The target is an HTH LytTR-type domain-containing protein from Chitinophaga.

Target sequence: MKIFFEESEAVAASKIKELISAINPGVEVVKITLQDRIPVQRYLVRKGTRLFPVSVNDIAYFYVKDRFSCIRTIDGTEHIIGKSLDDIELEVDSTVFFRANRQFIVNYSSIRQVHACFNGKLKVWLSPGIAEDVIVSRLKAAEFRKWLGE

Starting binder sequence: GPKLKNYSVEMKYNGRYFEIRMQAENEEDLRKKIQQIIEVILFVLGSPEKKKEFQKKVEKVMKENGGRMTLEELKDIAHEHGFTFAVEEVQ

Modelled complex:
């Protein structure tokens, strides 16, 4: 079983490189890895002139506010950080954090409930709460449910 | 002629991380090349149906925007289809 999947992965990786090279010779796929990266463990945040570390274990969710990326800690505190949510998603532990939409990356432990909407979207309630609706699109709903254990 | 810039692109799809190096003349050229890469990955690791669904959304947004699309707009569409990417210009 595992041997067949690994061979399939190698074939798929080779096919991707071949097709990309044929379409765009100047594009190089340097590396393809499975979920085997060491995730970031903390963020250094600033408040005025003060700097202090925030452990990812204390982070309930990341969100966008007024074009800034922000951390919400489990105690309700907000911190501004200098990384985009795209960058953050690429470096956090994906078994713990999920990119719910362009505005939110959520810790599974901060999800209070998930409500199925009639159009196939999911509405997520977080703790600490936030006024904005957290919506997972129809296209990502199945992935989100699987990530939550369905 | 046009000067090519070097880019490092990191992508994530379905638990897999892709490290990609490329050259592009400008942001539109970069966007087109990234779109092509996404389409290949969706076809191989997803399905022909997933590739088509992505292409239809891109075409719709481009039509609404007079035949153009920014990199940020591509990121939005890609994200809805399970793709995340970040781009850095490199030396």
């Amino acid at each position: 079983m595992k041997i067949f999947f690994e061979e399939s992965e190698a074939v798929a990786a080779s096919k991707i490189k071949e097709l990309i090279s044929a379409i765009n010779p100047g594009v190089e796929v340097v590396k393809i890895t499975l979920q085997d990266r060491i995730p970031v463990q903390r963020y250094l945040v600033r408040k005025g002139t003060r700097l202090f570390p925030v452990s990812v274990n204390d982070i309930a969710y990341f969100y966008v506010k007024d074009r800034f990326s922000c951390i919400r800690t489990i105690d309700g505190t907000e911190h501004i950080i200098g990384k985009s949510l795209d960058d953050i998603e690429l470096e956090v532990d994906s078994t713990v954090f999920f990119r719910a939409n362009r505005q939110f990356i959520v810790n599974y432990s901060s999800i209070r409930q998930v409500h199925a909407c009639f159009n196939g979207k999911l509405k997520v309630w977080l703790s600490p709460g936030i006024a904005e609706d957290v919506i997972v699109s129809r296209l990502k709903a199945a992935e989100f449910r699987k990530w939550l254990g369905e | 002629g046009p000067k090519l810039k070097n880019y490092s692109v990191e992508m994530k799809y379905n638990g897999r991380y892709f490290e990609i190096r490329m050259q592009a003349e400008n942001e539109e050229d970069l966007r087109k090349k990234i779109q092509q890469i996404i389409e290949v990955i969706l076809f191989v690791l997803g399905s022909p149906e997933k590739k088509k669904e992505f292409q239809k959304k891109v075409e719709k947004v481009m039509k609404e925007n007079g035949g153009r699309m920014t990199l940020e707009e591509l990121k939005d569409i890609a994200h809805e289809h399970g793709f995340t990417f970040a781009v850095e210009e490199v030396q």

All structures and effects described here were computed from models of the binding interface, and none was measured.

## Step 1: R21K

R21, on the binder's second strand, made a backbone hydrogen bond with target E28 and lay against target V30. With lysine there, the binder was predicted to bind more tightly. K21 kept the same contacts, so they did not explain the gain. This variant became the parent, the best design so far and the base for further swaps.

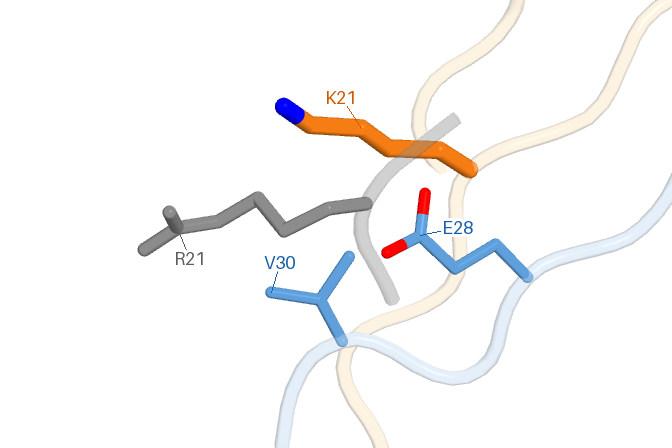
R21K beside target E28 and V30, with the old side chain in gray, the new one in orange and target residues in blue. Dashes in these pictures mark polar contacts in a single prediction; the description keeps to bonds found in a majority of the models.

## Step 2: R16N and A86N

Binder R16, on the second strand, formed a salt bridge with target E9 and touched L34, while binder A86, on the third strand, rested on target D86. Predicted affinity fell, and the parent was kept. N16 still touched target L34 and hydrogen-bonded to the backbone of Q35, but N86 had no lasting contact and the binder shifted. Losing a charge pair without forming another may have contributed, though the swaps were not tested separately.

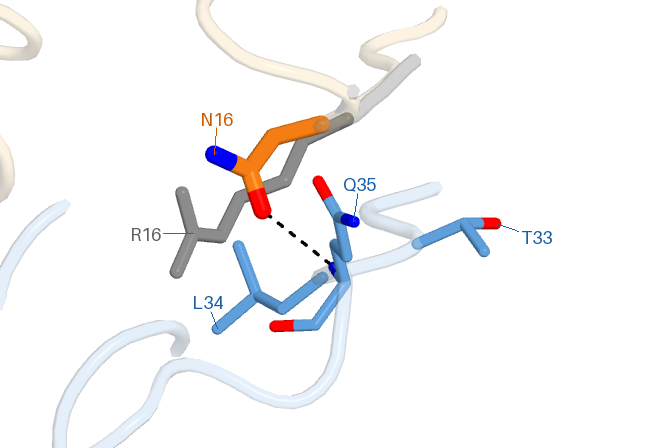
R16N near target T33, L34 and Q35, with the parent superimposed on the variant.

## Step 3: V44I and D76A

V44, on the binder's first helix, sat against target A12, K15 and I16. D76, on its third helix, touched target L139 and K140. The pair was predicted to be harmful and was dropped. I44 reached target L19 but left A12, while A76 kept the old contacts. The larger isoleucine may have fitted less well, or the acid near target K140 may have been missed.

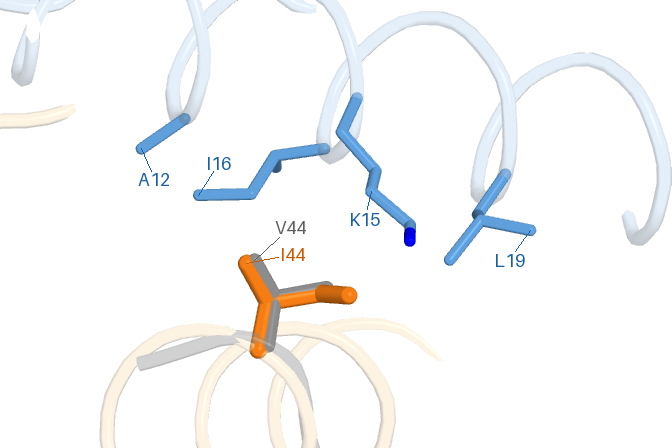
V44I among target A12, K15, I16 and L19.

## Step 4: E19L, D76I and H79L

Binder E19 paired its backbone with target V30 and K31 and leaned on K31. On the binder's third helix, D76 touched target L139 and K140, and H79 met target F98, K140 and E143, hydrogen-bonding to the last. The variant was predicted to bind more weakly and was set aside. Binder L19 preserved the strand pairing and leaned on target V30 instead, but I76 and L79 both disengaged. Those hydrophobic side chains probably suited the largely charged patch poorly.

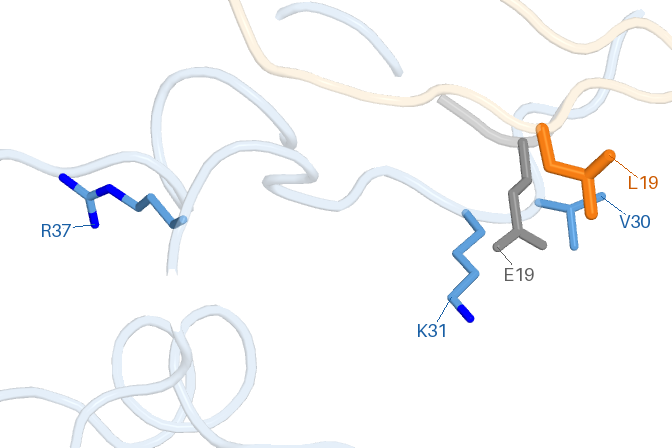
E19L near target V30, K31 and R37.

## Step 5: M22K and E72K

M22, on the binder's second strand, lay against target V27, and E72, on its third helix, touched target R102. The swaps were expected to reduce affinity sharply, so the parent stayed. The variant could not be placed reliably on the target. Either lysine was a plausible cause, since one brought charge to a hydrophobic contact and the other faced a positive arginine.

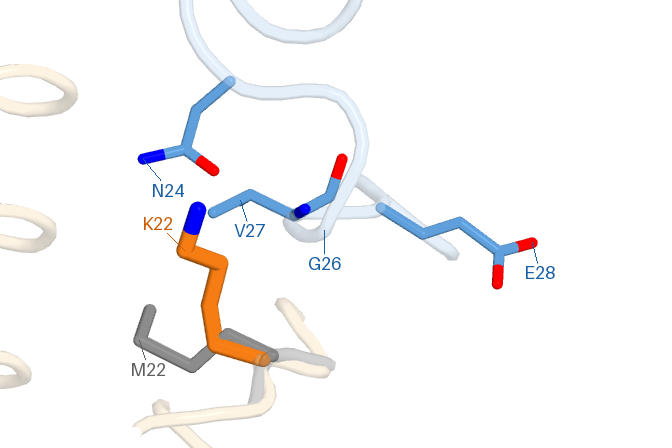
M22K near target N24, G26, V27 and E28, with the variant superimposed on the parent.

## Step 6: Q36D

Q36, on the binder's first helix, rested against target I23. Predicted affinity was essentially unchanged, and the swap was not adopted. D36 kept that contact and hydrogen-bonded to target N24, while binder E10 lost its salt bridge with target R37. The position seemed to tolerate a shorter, charged side chain.

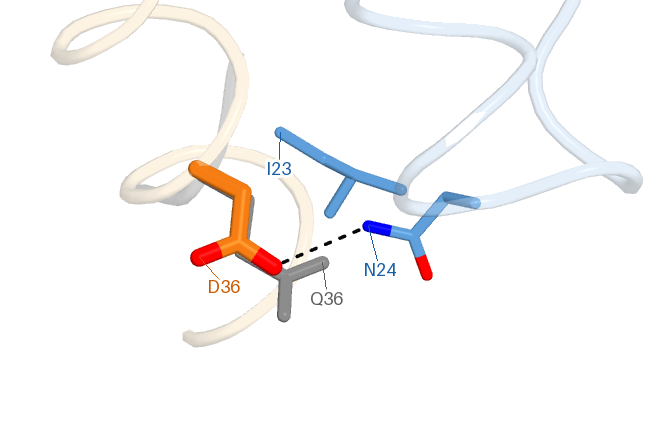
Q36D beside target I23 and N24.

## Step 7: I37V, V44N and H79N

On the binder's first helix, I37 touched target I20 and V27, and V44 touched target A12, K15 and I16. Binder H79 met target F98, K140 and E143. Predicted affinity fell steeply, and the parent was retained. No dependable model of the complex emerged. Shrinking one hydrophobic side chain and making another polar could have undermined the helix contact, although H79N might also have been responsible.

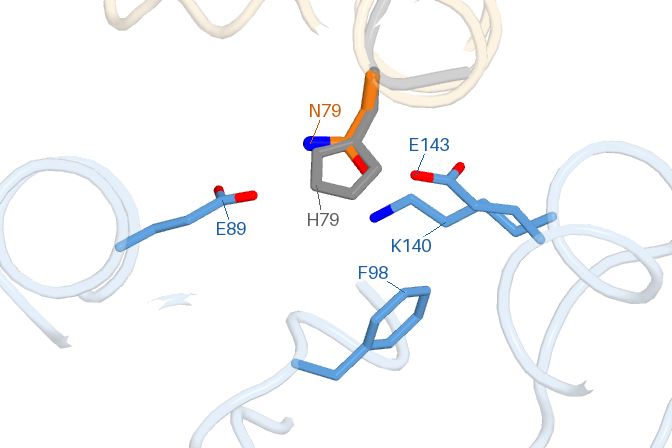
H79N near target E89, F98, K140 and E143, with the variant superimposed on the parent.

## Step 8: E19Q and V61Y

Binder E19 paired with the target strand at V30 and K31, while V61, on the binder's second helix, only grazed target L139. The swaps were predicted to be harmless but brought no gain and were left behind. Q19 reproduced the glutamate's contacts, and Y61 settled against target L139. Position 19 apparently did not need a negative charge, consistent with pairing through the backbone.

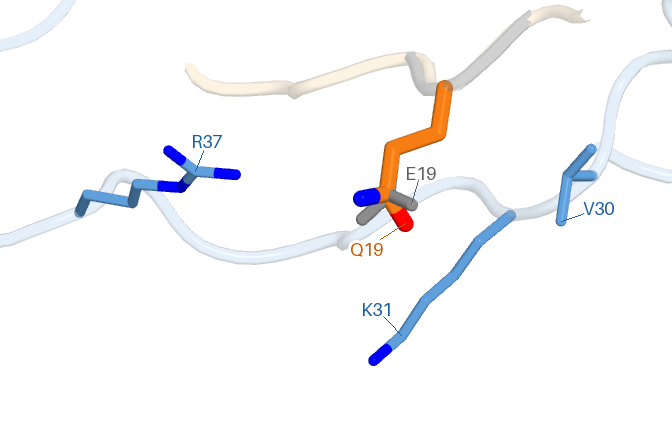
E19Q near target V30, K31 and R37.

## Step 9: F43L

F43, on the binder's first helix, had no persistent contact with the target. Leucine left predicted affinity about where it was, and the parent stood. L43 also stayed clear of the target, which probably explained the lack of effect.

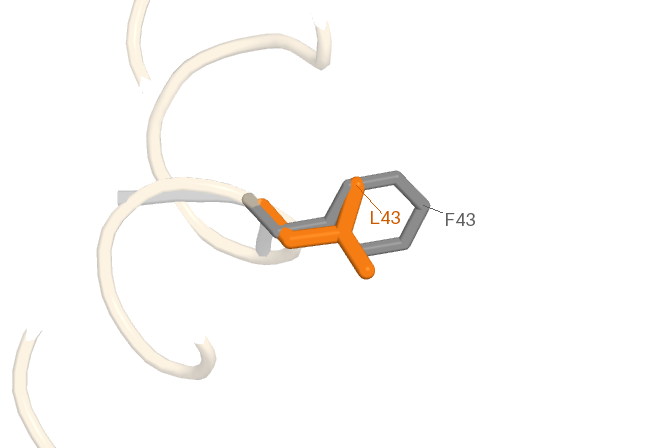
F43L, with no target residue near enough to be shown.

## Step 10: F18Y, I20A and H79S

On the binder's second strand, F18 lay against target I16 and I32, and I20 brushed the target strand from V27 to V30. Binder H79 met target F98, K140 and E143. The variant was predicted to bind far more weakly and was discarded. Its position on the target was too uncertain to interpret. Alanine may have left a cavity beside the paired strands, and serine may have been too short to replace histidine, but no swap was isolated.

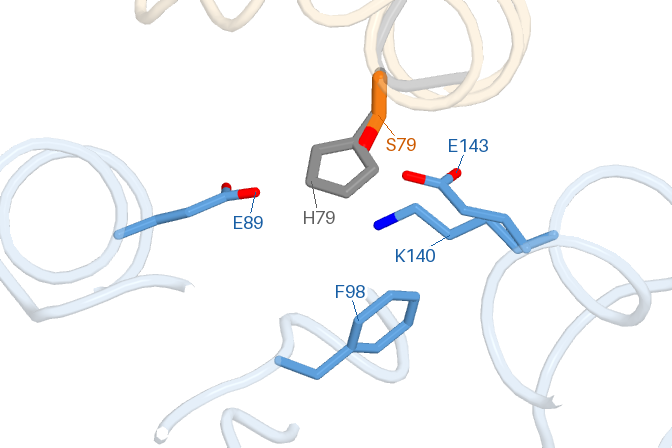
H79S near target E89, F98, K140 and E143, with the variant superimposed on the parent.

## Step 11: V40L, E80N and F85M

V40, on the binder's first helix, nestled among target I16, L19 and I20. Binder E80 hydrogen-bonded through its backbone to target E143, and binder F85 skimmed target L90. Together the swaps were predicted to be very harmful, and none was kept. The modelling gave no trustworthy arrangement of the complex. Leucine may have crowded a site that fitted valine, though the other swaps could not be excluded.

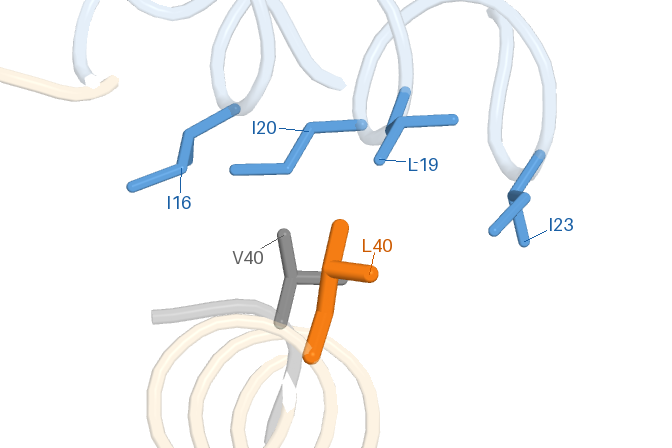
V40L among target I16, L19, I20 and I23.

## Step 12: E10R, F18Y and K50Y

E10, on the binder's first strand, formed a salt bridge with target R37 and touched L90, but sat near the like-charged D87. Binder F18 contacted target I16 and I32, and K50, on the binder's second helix, made no regular contact. The combination was expected to enhance affinity and became the parent.

R10 formed a salt bridge with target D87 and still touched L90, while binder K12 gained a bridge to target E89. Y18 kept the phenylalanine's contacts, and Y50 stayed off the target. Turning repulsion into attraction was the likeliest benefit, though it was not tested alone. The tolerance of Y18 also suggested that I20A or H79S lay behind the loss in step 10.

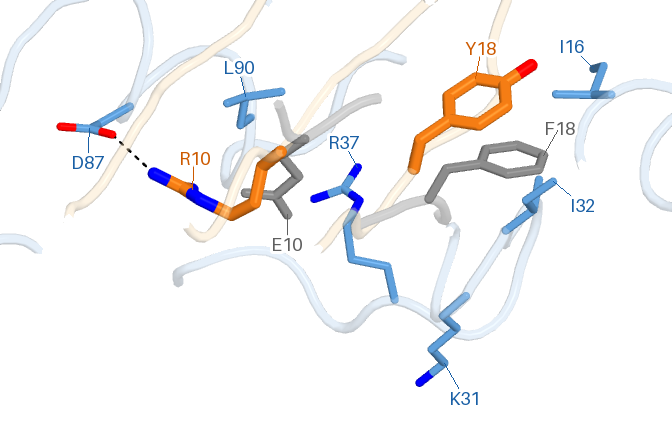
E10R and F18Y with target I16, K31, I32, R37, D87 and L90.

## Step 13: E19L and F43L

Binder E19 still paired with target V30 and K31 and leaned on K31, while binder F43 now touched target L19. Predicted affinity rose, and both swaps were carried forward. The binder's L19 kept the backbone bonds and rested on target V30, whereas L43 lost touch with the target. A hydrophobic neighbor for V30 may have helped, since F43L alone had been neutral in an earlier parent. If so, the swaps at 76 and 79 had probably masked that benefit in step 4.

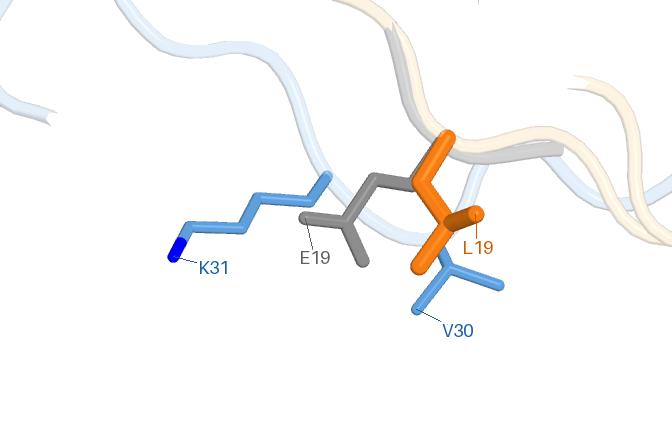
E19L beside target V30 and K31.

## Step 14: R16D and E72M

By now binder R16 made only glancing contact with target E9, T33 and L34, while binder E72 formed a salt bridge with target R102. The variant was predicted to bind more tightly and replaced the parent.

D16 formed a salt bridge with target K31, despite lying near the acidic E9, and M72 only brushed target R102. The strand pairing also moved: the backbone of binder Y17 switched from target T33 to I32, binder Y18 met target K31, and binder L19 moved onto target I32. The new bridge and alignment may have outweighed the lost bridge, although the swaps were not separated.

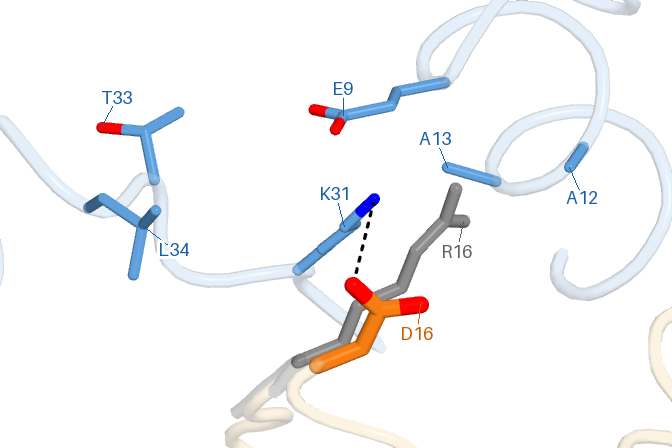
R16D near target E9, K31, T33 and L34.

## Step 15: D16S and L45A

Binder D16 held the salt bridge with target K31, and L45, on the binder's first helix, touched target I16. A large fall in affinity was predicted, and the parent was kept. S16 only skimmed target T33 and L34, A45 no longer reached the target, and binder Y17 returned to pairing with target T33. This fitted the idea that aspartate stabilized the new alignment, but the lost hydrophobic contact could also have been costly.

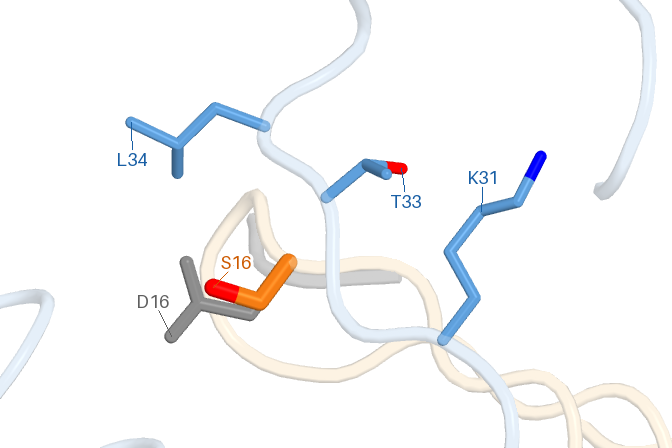
D16S near target K31, T33 and L34.

## Step 16: K21H and M22I

On the binder's second strand, K21 paired its backbone with target E28, and M22 lay against target V27. These swaps were expected to reduce affinity and were not adopted. Both interactions survived, and H21 also leaned on target E28, so the contacts offered no clear explanation.

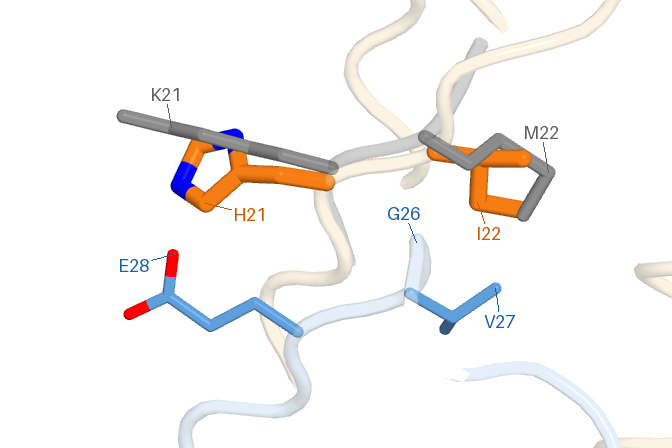
K21H and M22I beside target G26, V27 and E28.

## The final design

The best design came from step 14 and carried E10R, R16D, F18Y, E19L, R21K, F43L, K50Y and E72M. It was predicted to bind far more tightly than the starting binder, with a confidently modelled interface.

Final binder sequence: GPKLKNYSVRMKYNGDYYLIKMQAENEEDLRKKIQQIIEVILLVLGSPEYKKEFQKKVEKVMKENGGRMTLMELKDIAHEHGFTFAVEEVQ

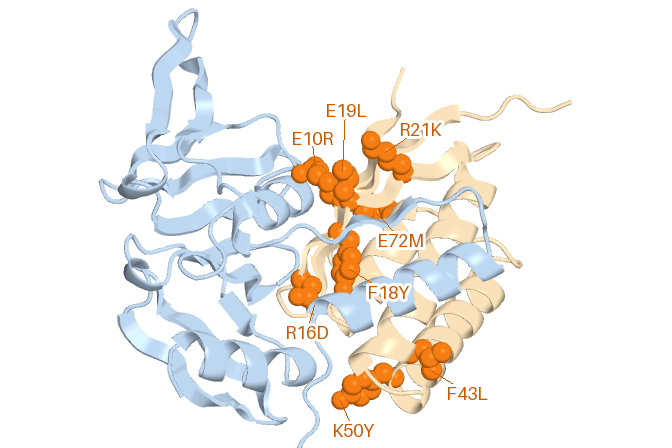
The final complex, with the target in pale blue, the binder in pale orange and side chains that differ from the start as orange spheres.

## What the target wants

The predictions favored a binder strand paired with the target's strand, through the backbones of binder Y17, L19 and K21 with target I32, V30 and E28. Along it, they favored an aromatic residue at 18, hydrophobic side chains at 19, 20 and 22, and lysine over arginine at 21. Beside it, hydrophobic binder I37, V40, I41, V44 and L45 covered the target helix around I16, L19 and I20.

Elsewhere, the models favored complementary charges: binder R10 with target D87, K12 with E89, D16 with K31, K75 with D86, and D76 with R102. Binder H79 lay against target R99, N101 and R102, and binder T84 hydrogen-bonded to target E89.

The predictions argued against resizing the helix's hydrophobic contacts or making them polar, shrinking binder I20, placing lysines at 22 and 72, putting a small neutral residue at 16, and replacing D76 or H79. Each of these warnings came from combined swaps, so the cost of any single change remained uncertain.